Substitutions in a nanobody against a bacterial nucleotidyl transferase domain

The starting design is a nanobody (VHH) modelled with its CDR1 and CDR3 loops against a bacterial polymerase nucleotidyl transferase domain-containing protein.

Target sequence: MHPEILRHRDAIAALCRRFGVTRLEVFGSAARGDDFDPARSDVDLLVEFEPGSQRDFAALVEFEEALETVFGRKVDVLERHVLMASHNYIRRRSILADARPFYTETRHAA

Starting nanobody sequence: EVQLVESGGGLVQPGGSLRLSCAASGSISRRGMLAWYRQAPGKGRELVAGIFGDGSTNYADSVKGRFTISRDNAKNTLYLQMNSLRPEDTAVYYCAFIYFSKWLGPIYEYWGQGTLVTVSS

The two are predicted to dock like this:
Amino acid sequence: MHPEILRHRDAIAALCRRFGVTRLEVFGSAARGDDFDPARSDVDLLVEFEPGSQRDFAALVEFEEALETVFGRKVDVLERHVLMASHNYIRRRSILADARPFYTETRHAA
Amino acid sequence: EVQLVESGGGLVQPGGSLRLSCAASGSISRRGMLAWYRQAPGKGRELVAGIFGDGSTNYADSVKGRFTISRDNAKNTLYLQMNSLRPEDTAVYYCAFIYFSKWLGPIYEYWGQGTLVTVSS
């Protein structure tokens, strides 16, 4: 994982908790850390929202914009349920193989 | 929700001009395209022109040089300037917002109700 992405981990975790995200993964060049240009490259993100939560397009757009503010660059957010519903199984397999955990919900409210 | 409301349709003679407007409200993502589509009677809906969040545009070959798409970000309004109108431009024109995945193509589509453009003598 490229260090420029890692430095935002705590701020991103806070956003994920606020938006009801259970799982956020990075894929593409940012996850591999190979051809990522820290001045120009987008951050490719795979997101899963809390089950049973009502999520709509407005919430997705707000989350995208908040992520871009924290990262200081464009992000490309892909919802996990959209990926899993895709018939493009080659693309799906490639994305899932590249994906690296960045945030996973930890339920500490006990 | 994205809401889209078209206006500016009407009857015009061949060679005339019209300007269509689309008031867009709700959450518009930079990862989407605001676009005009049209549907002539008995035909499928076709792309006329689109404008992406980065300002890049796309036009159907049949309208290049005659139609101009633009947007006013302050008013969140999409425009289509239609010049040199022809009878084959007669259609219901729809404003659309299409949210894309760069990996999977179009995911979410939002449509207006449409505005009729009739080009006849």

Numbering runs sequentially along each chain and follows no antibody scheme. Binder V2, F97, Y99, Y108 and Y110 gather around F57 on a target helix. Binder R30, R31 and K102 meet an acidic patch formed by target D44, E64, E68 and D76, while binder W103 and L104 cover a largely nonpolar surface beside it.

All structures and binding outcomes here are predictions, with no measured affinities behind them. Each design is built from and compared with the parent, the best sequence up to that point.

Design 1 combines I28V and Y108V. Binder I28 grazes target V61 and E65, while Y108 rests on target F57 and hydrogen-bonds to E79. For predicted binding, the pair is strongly detrimental. No reliable pose emerges. Valine cannot supply tyrosine's reach or hydroxyl, a possible cause.

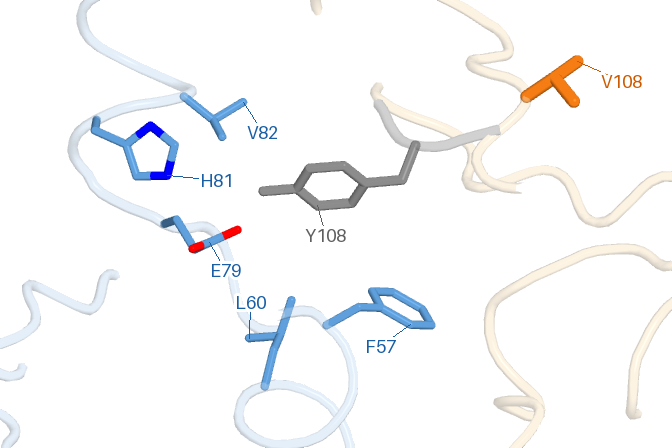
Y108V, overlaid on the parent's pose near target F57 and E79, with the old side chain gray, the new one orange and target residues blue. In every panel, a dashed line is a polar contact in that particular model; the text follows the consensus of the predictions, so the two can differ.

Design 2 introduces L104D and Y110F. Binder L104 lies against target L78, V82, L83, S86 and R91, and Y110 against F57. Relative to the parent, predicted binding deteriorates sharply. F110 still meets target F57, but D104 retains only a hydrogen bond to target S86. A carboxylate probably suits this greasy patch poorly.

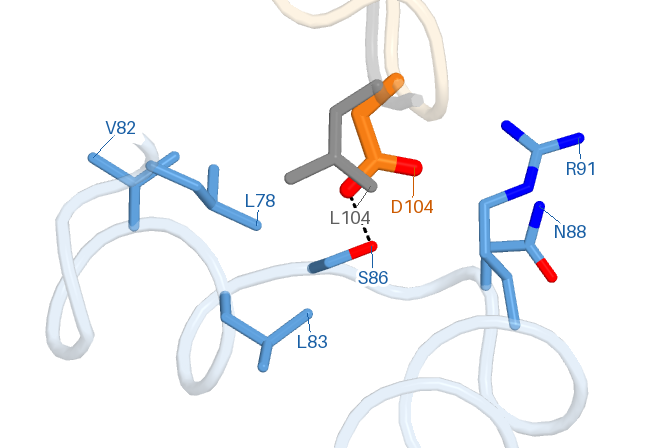
L104D with target L78, V82, L83, S86 and R91.

Design 3 pairs I28V, at the light contact with target V61 and E65, with Y108Q, at the tyrosine spanning target F57 and E79. The binder's computed affinity falls steeply. The model finds no dependable pose. Glutamine can donate a hydrogen bond but lacks a ring, which may matter, although I28V is shared with design 1 and could contribute.

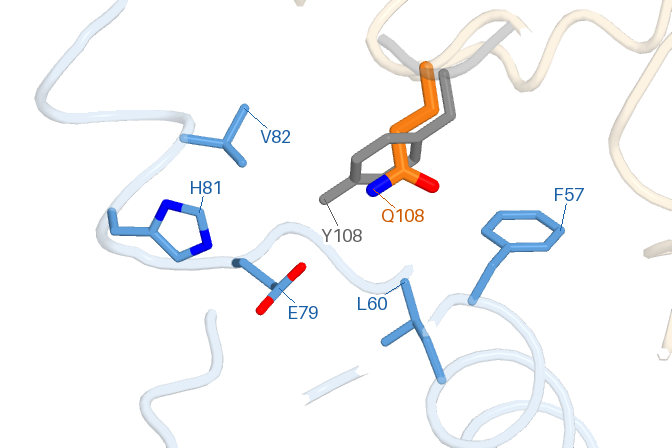
Y108Q with target F57, L60 and E79.

Design 4 carries S101E and L104N. Binder S101 brushes target L78, part of the patch that L104 covers. Under these substitutions, predicted affinity moves far downward. The binder has no settled placement. Losing leucine's packing and adding negative charge near an acidic surface are both plausible causes.

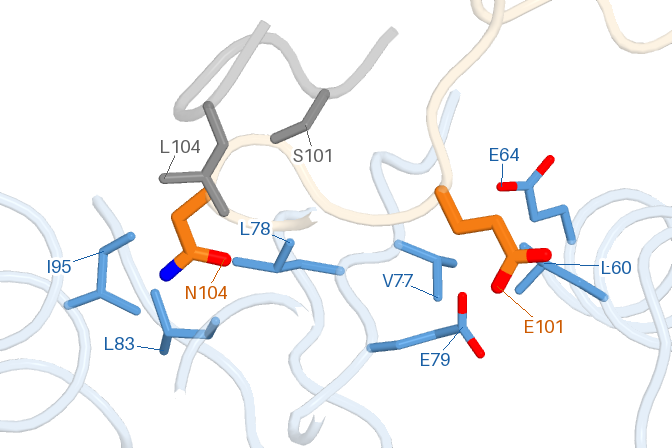
L104N and S101E, overlaid on the parent's pose near target L78, E79 and L83.

Design 5 makes I28E and Y110W, replacing the isoleucine that skims target V61 and E65 and a tyrosine on target F57. For predicted binding, the pair is beneficial, and this design becomes the parent. W110 stays on target F57, and E28 only grazes F57 and V61. Binder Y108 gains packing with target L60 and V82, while binder S27 and S29 lose theirs on the helix. The larger indole may cover F57 better, but neither substitution is tested alone.

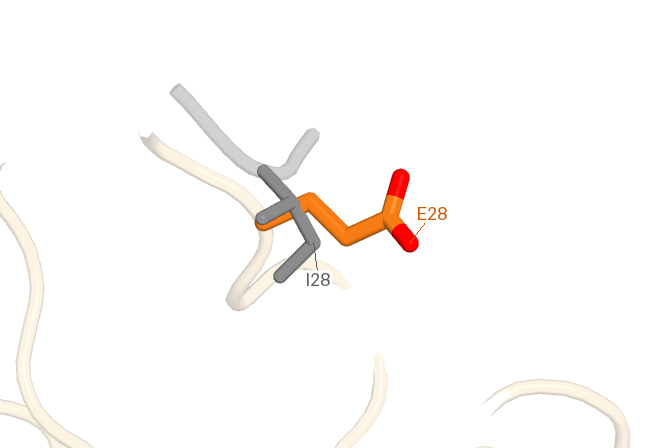
I28E, with no target residue close enough to be drawn.

Design 6 combines F97W and Y108K. Binder F97 touches target F57, while Y108 contacts target L60 and V82 and hydrogen-bonds to E79. Modelled binding deteriorates greatly, and no credible pose results. Lysine could in principle pair with target E79, but charge may be a poor replacement for a ring.

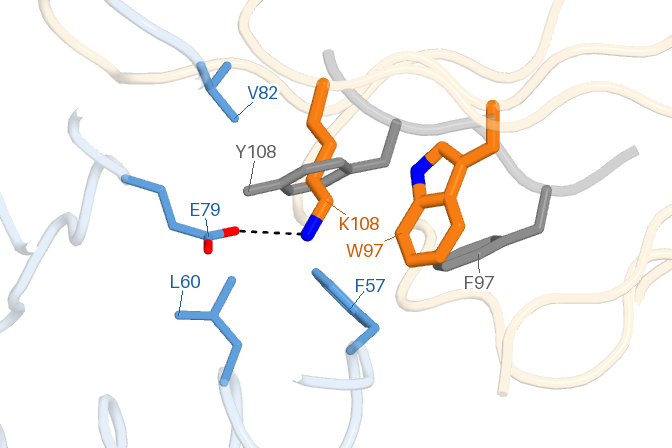
Y108K and F97W with target F57, L60, E79 and V82.

Design 7 joins R30M to F97W, at the ring touching target F57. Binder R30 forms salt bridges with target E64, E68 and D76 and a hydrogen bond to the V75 backbone. Predicted affinity falls. W97 remains on target F57, but M30 makes no lasting contact. Binder R31 also loses its bridge to target D76, and binder V2 leaves F57. Weaker pairing with the acidic patch is a likely cause.

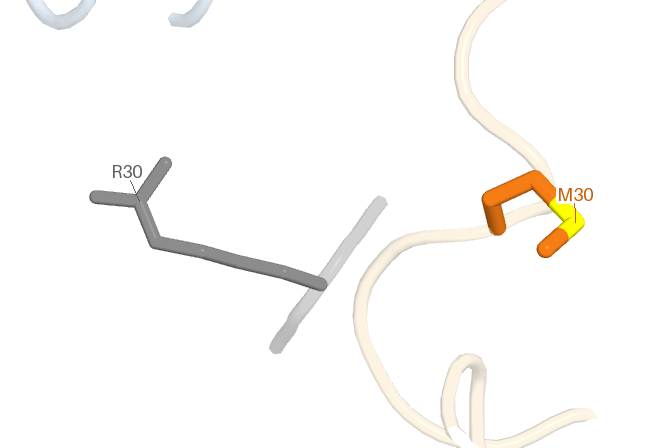
R30M, with the parent overlaid on the new pose and no target residue close enough to be drawn.

Design 8 carries W103Y and Y108I. Binder W103 sits among target F27, D44, R91 and I95, and Y108 reaches target L60, V82 and E79. Computed affinity moves sharply downward. With no trustworthy pose, the smaller ring at 103 and the missing ring and hydroxyl at 108 both remain possible explanations.

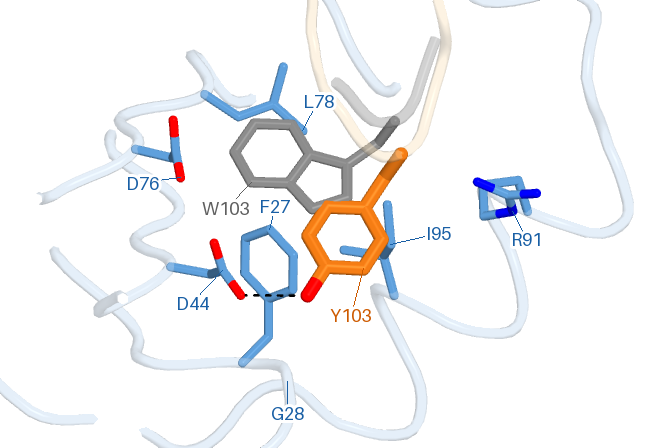
W103Y with target F27, D44, R91 and I95.

Design 9 introduces R30T and W103M, replacing the arginine on the target's acidic patch and the indole beside target F27 and D44. For predicted binding, the pair is detrimental. T30 has no stable partner. M103 packs with target R91 and I95 and makes a backbone hydrogen bond to R91, but loses F27 and D44. Both lost charge and reduced packing may contribute.

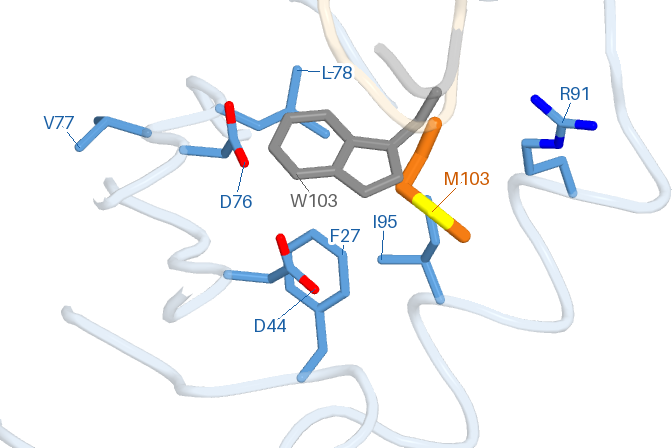
W103M with target F27, D44, R91 and I95.

Design 10 makes G26S and Y99N. Binder G26 lies at the edge of target F57, and Y99 presses against it. Relative to the parent, predicted binding deteriorates severely. S26 has no persistent contact, and N99 still touches target F57. Asparagine offers less surface than tyrosine, and serine may restrict the CDR1 backbone, but the contacts do not explain so large a loss.

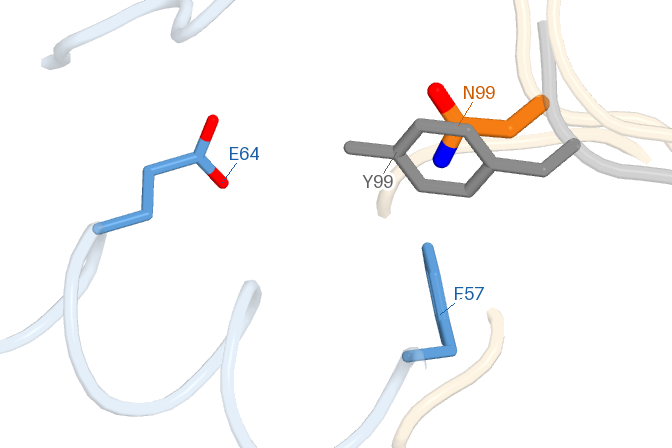
Y99N with target F57 and E64.

Design 11 pairs L104N with Y108F. Binder L104 covers target L78, L83, S86 and R91, while Y108 touches target L60 and V82 and bonds to E79. Modelled affinity falls a long way, and the pose changes. N104 hydrogen-bonds to target D76, and F108 occupies the leucine's former patch. This suggests that the patch prefers nonpolar groups and that the Y108 hydroxyl helps position the loop.

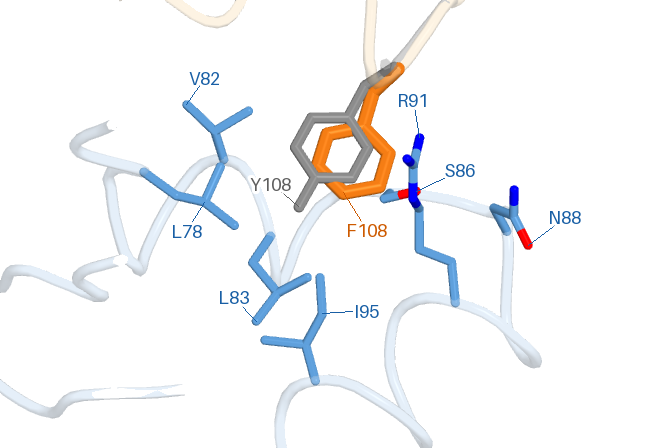
Y108F with target L78, L83, S86 and R91, the parent overlaid on the new pose.

Design 12 combines S101Q, at the serine just reaching target L78, with W103Y, at the indole among target F27, D44, R91 and I95. Predicted affinity moves upward, making this the new parent. Q101 packs against target L78, and Y103 keeps the indole's neighbors while hydrogen-bonding to target D44 and, through the backbone, to R91. Packing shifts elsewhere, with binder Y108 leaving target L60 and V82. Either substitution could account for the gain, and Y108I now looks the likelier liability in design 8.

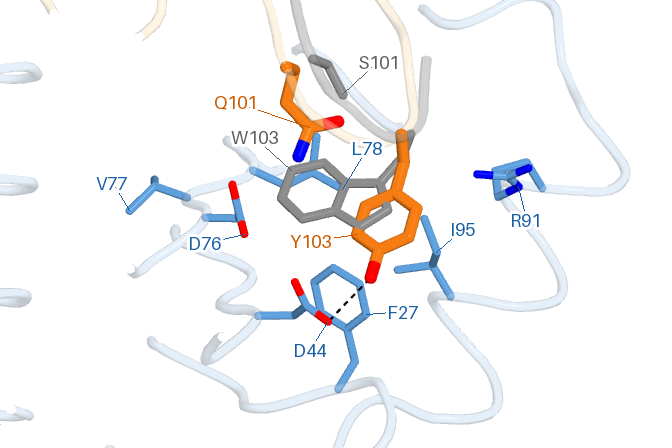
W103Y and S101Q with target F27, D44, L78, R91 and I95.

Design 13 carries Q101S and Y108P. Binder Q101 rests on target L78, and Y108 hydrogen-bonds to target E79 and H81. For predicted binding, the pair is highly detrimental. No convincing pose is found. Earlier parents bind in the model with S101, so suspicion falls on proline, which removes the hydroxyl and constrains the backbone.

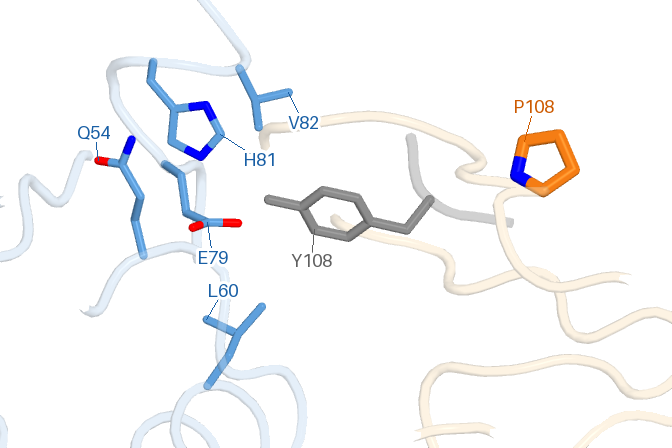
Y108P, overlaid on the parent's pose near target E79, H81 and V82.

Design 14 introduces L104Y and Y108I, replacing the leucine on target L78, V82 and S86 and the tyrosine bonded to target E79 and H81. Computed binding deteriorates markedly, with a different pose. Y104 moves to target D42, K74 and D76, and I108 to S86. Tyrosine may be too bulky for the leucine's site, or losing the anchor at 108 may let the loop slip.

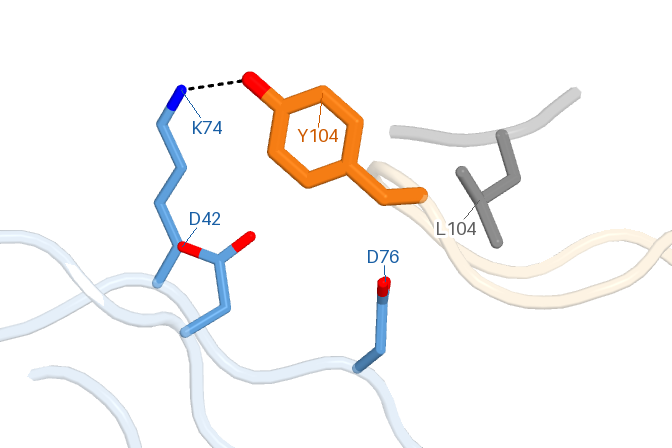
L104Y with target D42, K74 and D76, the parent overlaid on the new pose.

Design 15 makes R31H and F97Y. Binder R31 bridges to target E64 and E68 and hydrogen-bonds to the V75 backbone, while F97 touches target F57. Predicted affinity rises, and this design becomes the parent. H31 keeps the backbone bond and lies against target D76, and Y97 stays on target F57. Binder R30 gains a bridge to target D76 and binder S29 a hydrogen bond to target E64, although binder K102 loses its bridge to target D42. Histidine may relieve crowding between adjacent arginines, but its effect is not separated from that of F97Y.

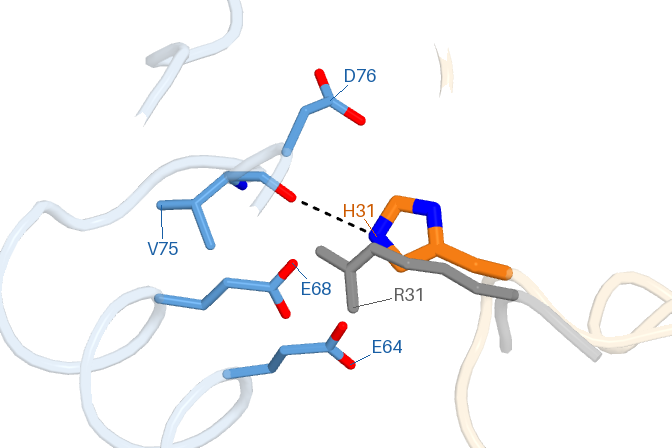
R31H with target E64, E68, V75 and D76.

Design 16 pairs Q101H with Y108V, altering the residues that contact target L78 and E79, respectively. Modelled affinity moves steeply downward, and the placement is unreliable. The result resembles every other design that replaces binder Y108, so it says little about histidine at 101.

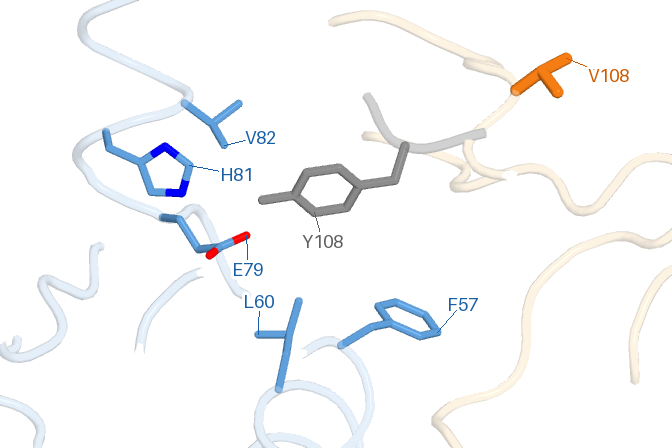
Y108V, overlaid on the parent's pose near target E79, H81 and V82.

Design 17 combines S29A and Y99F. Both original residues hydrogen-bond to target E64, and Y99 also packs with target F57, L60 and E64. For predicted binding, the pair is strongly detrimental. A29 holds no regular contact, and F99 keeps only target F57. CDR1 contacts also shift, bringing binder E28 near the like-charged target E65. Removing both hydroxyls probably leaves target E64 short of partners.

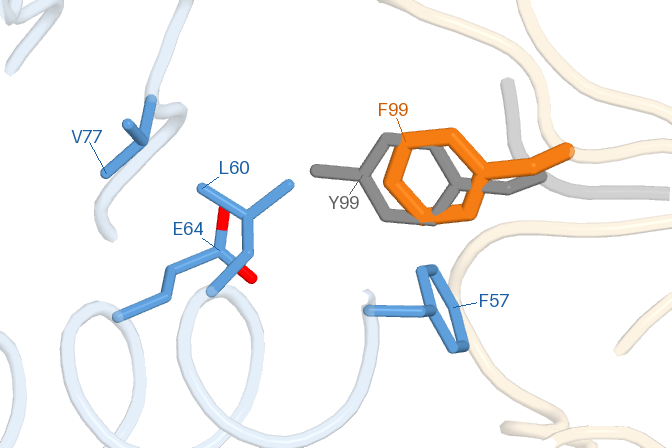
Y99F with target F57, L60 and E64.

The best sequence overall is design 15, carrying I28E, R31H, F97Y, S101Q, W103Y and Y110W. It has a confidently modelled interface and is predicted to bind far better than the start.

Final nanobody sequence: EVQLVESGGGLVQPGGSLRLSCAASGSESRHGMLAWYRQAPGKGRELVAGIFGDGSTNYADSVKGRFTISRDNAKNTLYLQMNSLRPEDTAVYYCAYIYFQKYLGPIYEWWGQGTLVTVSS

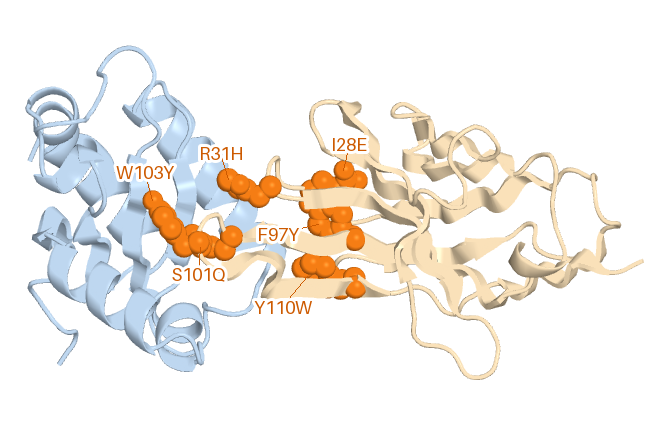
The final complex, with the target pale blue, the binder pale orange and side chains that differ from the start as orange spheres.

Because all substitutions come in pairs, preferences at single positions are inferences. The predictions favor aromatic rings at binder 97, 99 and 110 around target F57, and hydroxyls at binder S29 and Y99 for target E64. They favor tyrosine at binder 108 for target E79, and leucine at binder 104 on target L78 and V82, with Q101 alongside. Binder 103 suits an aromatic ring beside target F27 and I95, with tyrosine also bonding to D44. The target's acidic patch is met by binder R30 and K102, while histidine serves at 31. The predictions argue against replacing binder Y108, putting polar or bulky residues at 104, removing the charge at 30, or stripping the hydroxyls from both 29 and 99.